The binder covers a patch of adenosylmethionine-8-amino-7-oxononanoate aminotransferase, from Planctomycetota, where a short helix rich in methionine lies beside several strands. Methionine, leucine and phenylalanine side chains make much of this surface oily, and acidic residues and a lysine are set among them. The binder is a nanobody, numbered sequentially along its chain and not by an antibody convention.

Target sequence, possibly a single domain of the enzyme: MAAKITGSVVDISPSGDLITDLTAERLVGIGHSEETKIVVDDEFETFGIYGPEHQQPEMTLIAILEDGQPLRLHLVSDSASMMLGVKKGAPVQVH

Starting nanobody: EVQLQASGGGLVQPGGSLRLSCAASGIDFSIFFMSWYRQAPGKQREVVATINTNGRTNYQDSVEGRFTISRDMAKNTVYLQMNSLKPEDTAVYFCNAHDFEDPELNYWGQGTQVTVSS

In silico complex, binder last:
């Protein structure tokens, strides 16, 4: 399945979140439904895009989009970077 | 029934070494990420080393080059070799097994104390 848009991890937050270059502007033409699939480092999948006040369970990989910030990948209650072994430069695909 | 049994902690001088072991039963290492975490007094528990289902490893910057995570599939055991120990490595160390495709499959061993003091 071909990605609708491809970005990359450009920074790692102090808490281990994967900061991407996928800005809200780049994502406007893509539906933000529960069927939207995000693939990190060609290996880890997650579905949907959440706000910062999500209620997802611990150790769940989610995508978060906050006003004025690019899409980031967050592992609930842990470090996404450390647990997944994902570093800056890793590809991020949105389908 | 899943059980993770961690051992090998102790008191050691700065610059010393310890090897932690985490023996697992009821779990298939081929489908789980295995990790070592540590928790120092008054701090949140933090992951220090991980080993992926395909054997790929990752380390916290503060321990890279000094700690080595490894596994023995025949013994169903994960190890943490800790070299060049520093006082800041003092903590209770825990092993963890986790499946990212099913977050409910998240298992913790009991902690083992590591104390680095002169």

All structures and binding changes described here are computed, and none is confirmed by measurement. Every edit is made in the binder, and each design is compared with the template, the best design up to that point.

## Design 1: S35G and F100I

Together, S35G and F100I decrease the binder's predicted affinity for the target. In CDR1, S35 grazes target M83, whereas glycine makes no lasting contact. In CDR3, F100 rests against target L75, M83 and L84. Isoleucine keeps L75 and adds packing and a backbone hydrogen bond with L61, but leaves the helical M83 and L84. This design cannot separate the two edits, and neither is kept.

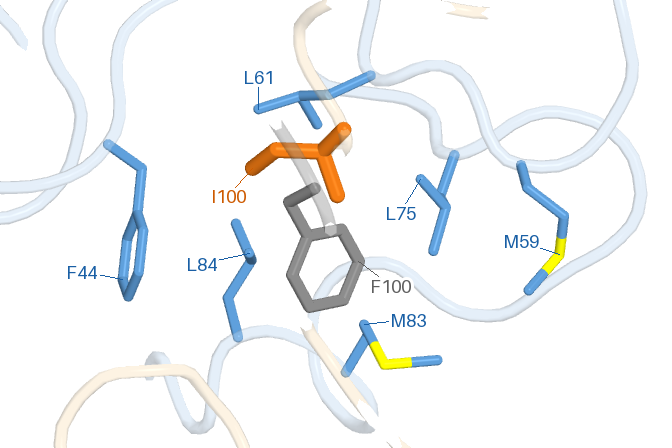
F100I near target L61, L75, M83 and L84, with the old side chain gray, the new one orange and target residues blue. These views use one predicted model apiece and draw its polar contacts as dashes; the description keeps to bonds found in a majority of the models.

## Design 2: F33L and N52Y

With F33L and N52Y, the modelled hold on the target is neither tighter nor looser. Leucine in CDR1 gives up the packing of F33 on target F44. Tyrosine in CDR2, replacing an asparagine that barely reaches the target, covers F44, M83 and L84 and hydrogen-bonds to the backbone of M83 through G85. One ring may compensate for the loss of the other. The template stands.

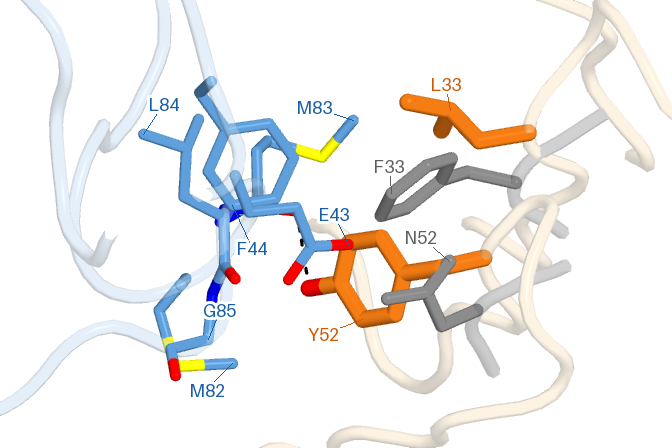
N52Y and F33L beside target F44, M83, L84 and G85.

## Design 3: S35G

Predicted engagement of the target wanes in the S35G variant. The light touch on target M83 disappears, binder V47 also loses M83, and binder N58 loses its hydrogen bond to the backbone of target M82. The small serine may help position its neighbors. This edit could account for the decline in design 1, leaving the effect of F100I unresolved.

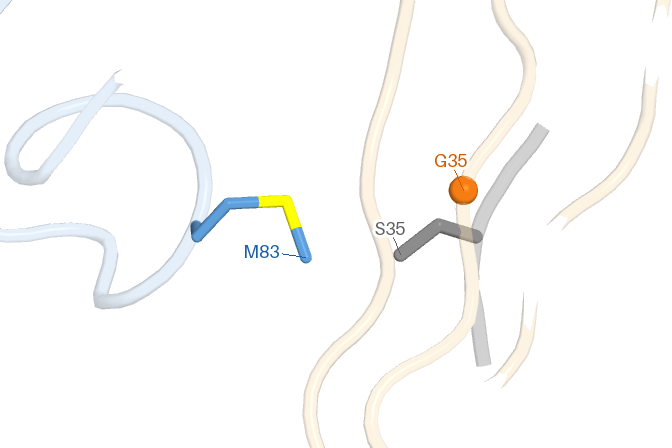
S35G and target M83.

## Design 4: F33W and N58H

Relative to the template, F33W with N58H seems to leave predicted complex formation unaffected. Tryptophan retains target F44 and extends to L84. In CDR2, N58 hydrogen-bonds to target K87 and the M82 backbone; histidine makes neither bond and lies against L84 and G85. Added packing may offset the lost polar contacts. The pair is not adopted.

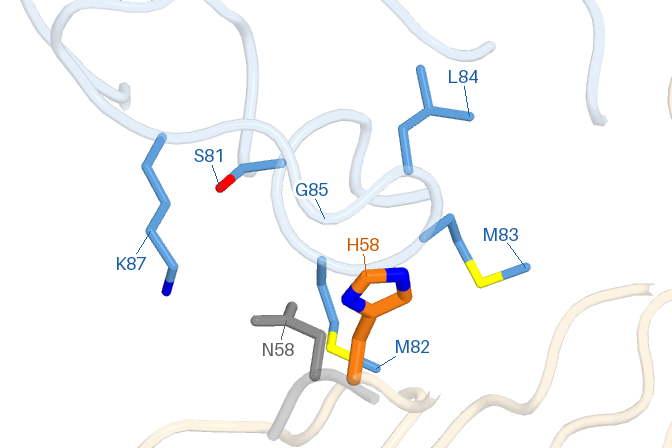
N58H near target M82, L84, G85 and K87.

## Design 5: D99N

Within the binder's CDR3, D99N increases predicted affinity for the target. Neither side chain makes a persistent contact, so the contacts do not explain the gain. Asparagine keeps roughly the shape of aspartate without its negative charge, which might ease repulsion from an acidic target or change the loop's preferred conformation. This design becomes the template.

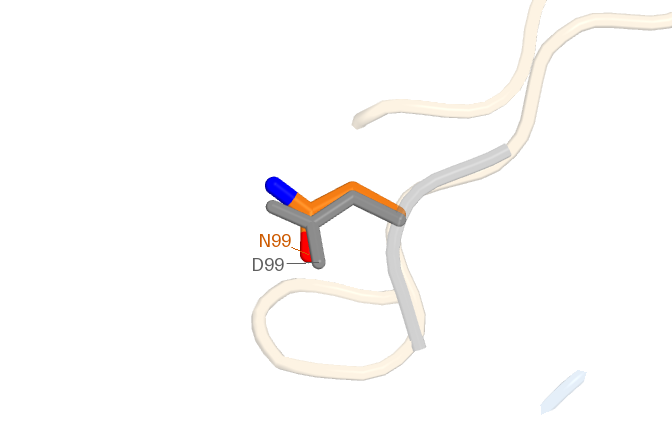
D99N, with no target residue close enough to be drawn.

## Design 6: E101D

The edit is E101D, and the computed hold on the target stays about the same. This CDR3 side chain becomes one carbon shorter, keeps its charge and has no stable contact in either form, consistent with the lack of effect. The template retains E101.

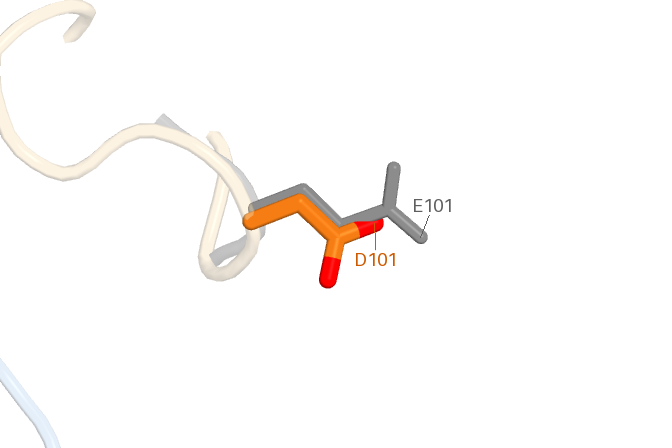
E101D, with no target residue within drawing range.

## Design 7: N52P

The N52P variant is predicted to engage the target less strongly. N52 brushes target E43 and F44, while proline brushes M83 and L84. Binder F33 and N58 gain contacts, so the decline is not a simple loss of packing. Since tyrosine is tolerated here alongside F33L, proline's constrained backbone may be what disturbs CDR2. N52 stays.

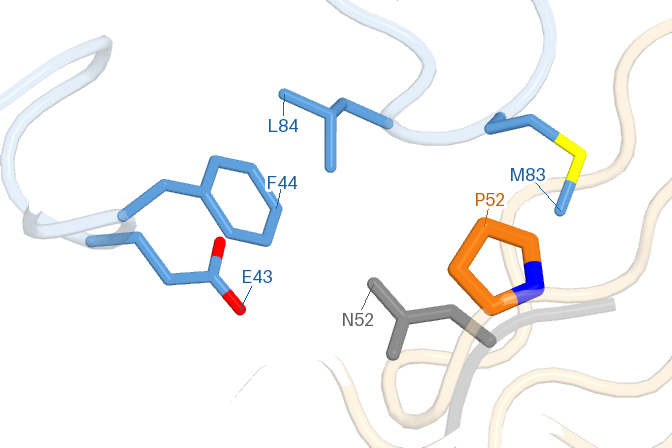
N52P among target E43, F44, M83 and L84.

## Design 8: Y59L

Compared with the template, Y59L appears to leave modelled complex formation unchanged. Tyrosine and leucine at this CDR2 position both just skim target M82, suggesting that the ring contributes little to recognition. The edit is not carried forward.

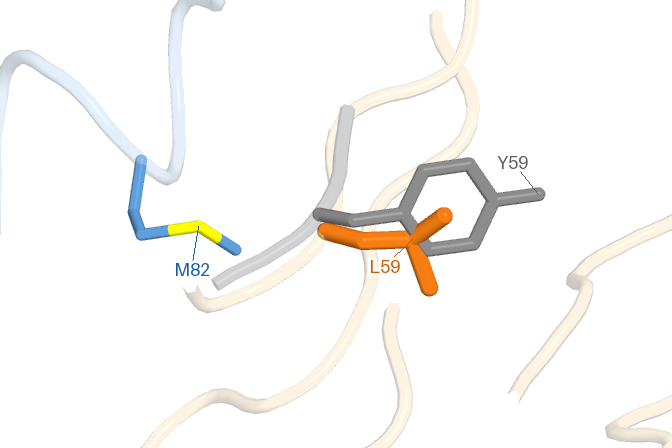
Y59L beside target M82.

## Design 9: H98R

In CDR3, H98R lowers the binder's expected affinity for the target. H98 lies against target M59. Arginine preserves this contact, reaches M83 and forms a salt bridge with D78. A charged group pays a price for shedding water between methionines, and the salt bridge may not repay it. The template keeps histidine.

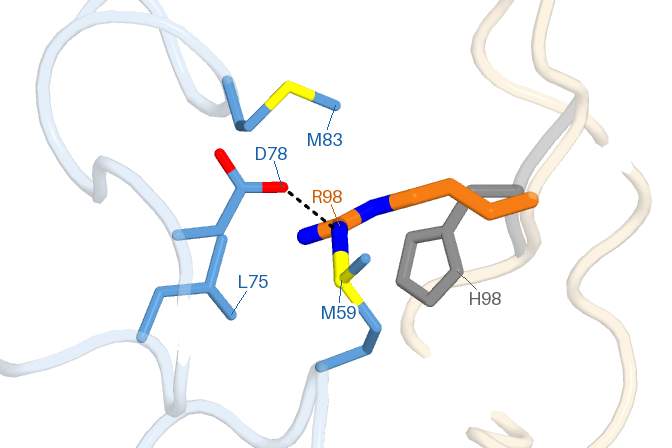
H98R with target M59, L75, D78 and M83.

## Design 10: N58F

The effect of N58F is a looser predicted hold. Phenylalanine lies against target L84 and G85 but cannot reproduce the side-chain hydrogen bonds of asparagine, and those to K87 and the M82 backbone vanish. Binder T50 also loses M82 and M83. Histidine gives up the same N58 bonds in design 4 without a net penalty, so the disturbance of T50 may matter as well. N58 is retained.

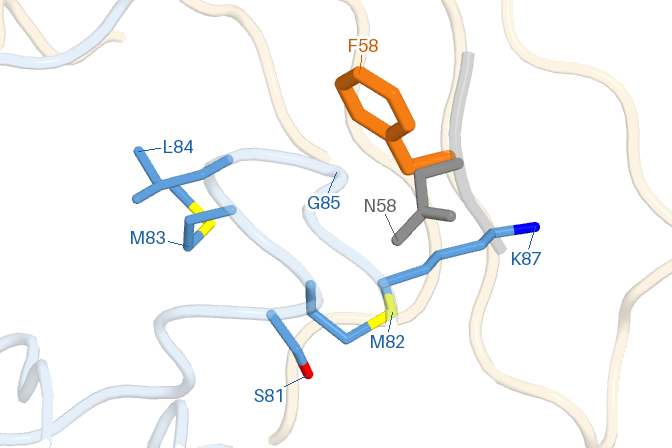
N58F near target M82, L84, G85 and K87.

## Design 11: T50G

Computed engagement of the target falls sharply with T50G. In the template, this CDR2 threonine packs against target M82 and M83 and hydrogen-bonds to the M82 backbone. With glycine, the complex cannot be modelled reliably, so no new contacts can be described. Removing the side chain probably takes away a support for the target helix. T50 remains.

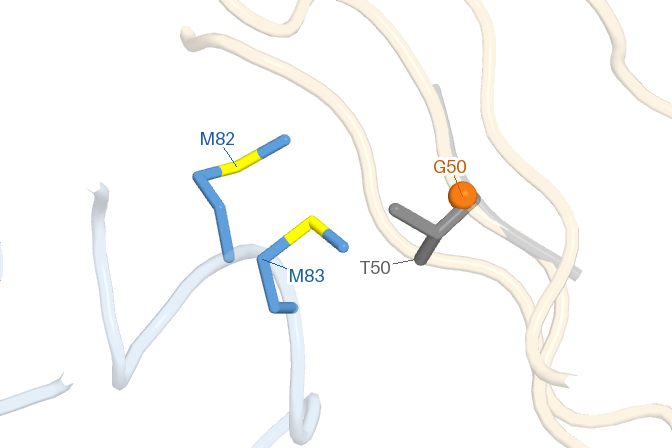
T50G with target M82 and M83.

## Design 12: S35Y

Relative to the template, S35Y seems to disfavor the predicted complex. Tyrosine turns a glancing contact with target M83 into packing and a hydrogen bond to its backbone. However, binder T50 loses M83 and binder N58 loses its bond to M82. The ring may crowd the helix away from these partners, whereas glycine may offer too little support. Serine is kept.

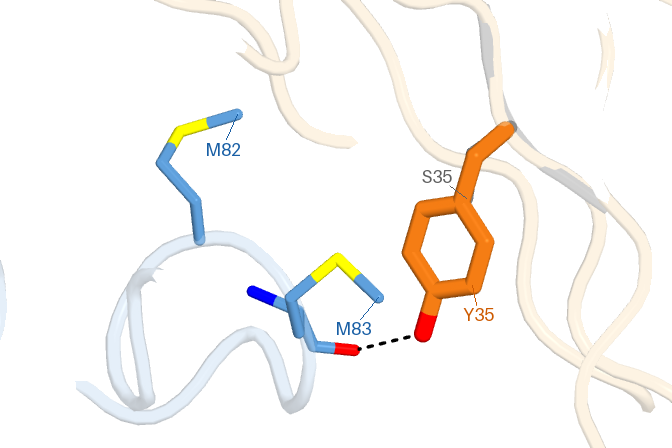
S35Y against target M82 and M83.

## Design 13: H98T and E101D

The combination of H98T and E101D raises predicted affinity for the target. Threonine lies against target M59 as histidine does, D101 makes no lasting contact, and binder F100 gains packing on M59. Because E101D alone is neutral, H98T is the likelier source, perhaps by letting CDR3 settle differently around M59. Both edits enter the template.

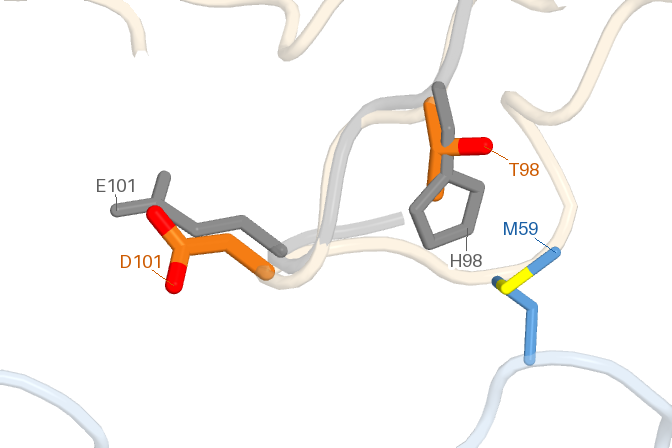
H98T and E101D with target M59.

## Design 14: F33Y and N106Q

With F33Y and N106Q, the modelled hold loosens. The CDR1 ring gains a hydroxyl and moves from target F44 to M83, while CDR3 position 106 contacts target M59 as either asparagine or glutamine. Loss of the aromatic pairing is a plausible cause, although the edits are not separated. Both are set aside.

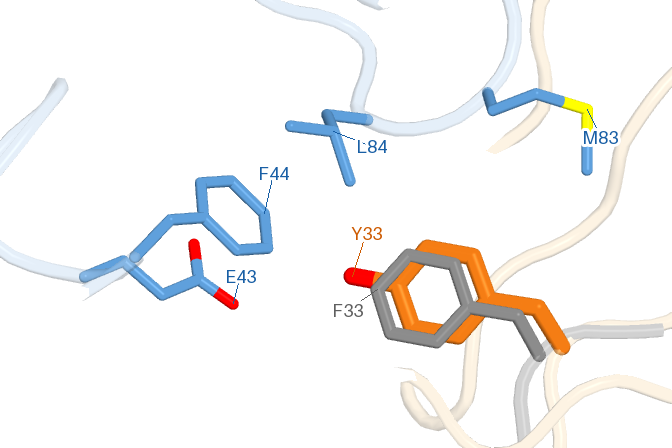
F33Y near target E43, F44, M83 and L84.

## Design 15: T98Y

Predicted engagement intensifies greatly in the T98Y variant. Threonine contacts only target M59; tyrosine spans M59 and M83 and hydrogen-bonds to the M59 backbone. Arginine also reaches both methionines, so the advantage probably lies in covering them with an uncharged ring that also finds a polar partner.

The surrounding interface adjusts. Binder F33 and R56 gain contacts with target L84, binder F100 trades M59 for F44, and binder T50 releases M82. This design is the new template.

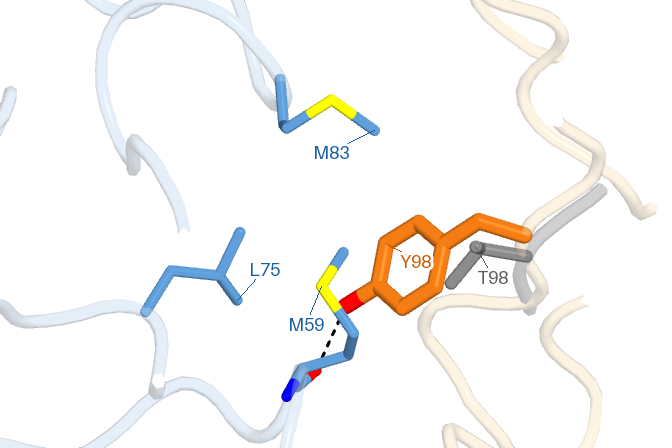
T98Y with target M59, L75 and M83.

## Design 16: S35H and P103Y

Together, S35H and P103Y are predicted to disfavor complex formation strongly. Like tyrosine at position 35, histidine packs against target M83 and bonds to its backbone. In CDR3, P103 rests on target M59 and T60, while its replacement shifts to T60 and L61. Binder F100 loses L61, and binder R56 loses its bond to L84. Crowding at 35 or a reshaped loop could be responsible. The template is unchanged.

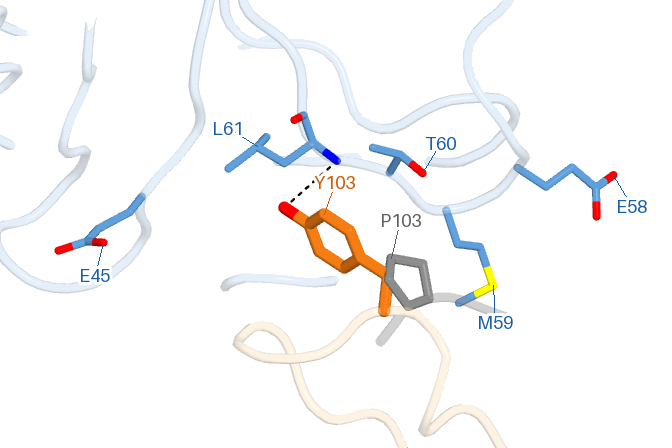
P103Y beside target M59, T60 and L61.

## Design 17: N96F and F100V

Within CDR3, N96F and F100V greatly decrease predicted affinity. N96 only grazes target M83, and phenylalanine there packs against M59 and M83. F100 bridges target F44, L61 and L84, but valine reaches only F44. Binder R56 again loses L84. The short valine may leave an oily patch uncovered, or the new ring may crowd Y98. Neither edit is kept.

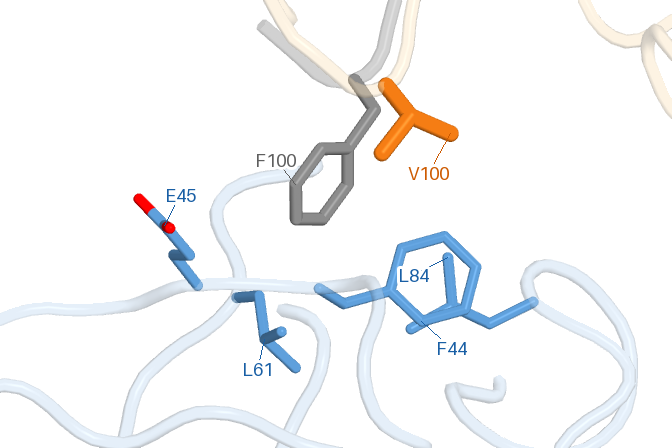
F100V near target F44, L61 and L84.

## Design 18: Y98F and F100L

The pair Y98F and F100L gives a looser computed hold. Without the hydroxyl, position 98 keeps its packing on target M59 but loses both the backbone hydrogen bond and M83. Leucine at 100 retains target F44 and L84 but not L61. Either loss could explain the decline, and the template stands.

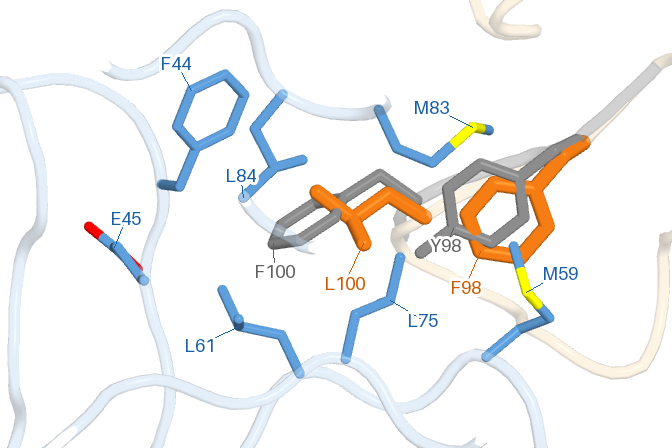
F100L and Y98F with target F44, M59, L61, M83 and L84.

## The resulting binder

Design 15 is the best overall. It carries H98Y, D99N and E101D, all in CDR3, and is predicted to bind far better than the starting nanobody, with a confidently modelled interface.

Its sequence is: EVQLQASGGGLVQPGGSLRLSCAASGIDFSIFFMSWYRQAPGKQREVVATINTNGRTNYQDSVEGRFTISRDMAKNTVYLQMNSLKPEDTAVYFCNAYNFDDPELNYWGQGTQVTVSS

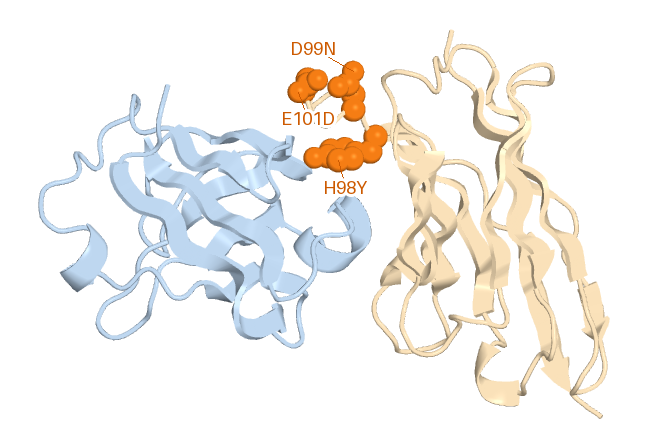
The whole final complex, with the target pale blue, the binder pale orange and side chains that differ from the start as orange spheres.

The predictions favor a binder that surrounds target M83 with uncharged side chains: F33, T50, Y98 and the framework residues Y37 and V47. Tyrosine is the best residue tried at 98, joining target M59 and M83 while bonding to the backbone. Phenylalanines at 33 and 100 cover target F44 and L84, with F100 also reaching L61, and P103 rests on M59 and T60. These three positions are varied only in pairs, so their preferences are less certain.

Around this core, binder Y37 hydrogen-bonds to target D78, binder R56 forms salt bridges with target D41 and E43, and binder N58 bonds to target K87 and the M82 backbone. The models prefer a small serine at 35 and a neutral asparagine at 99. They disfavor glycine at 35 or 50, a ring at 35, proline at 52, phenylalanine at 58 and arginine at 98, and every design with a smaller side chain at 100 fares worse. On this surface, an added contact is no assurance of a predicted gain, especially when it buries a charge or displaces neighbors from the helix.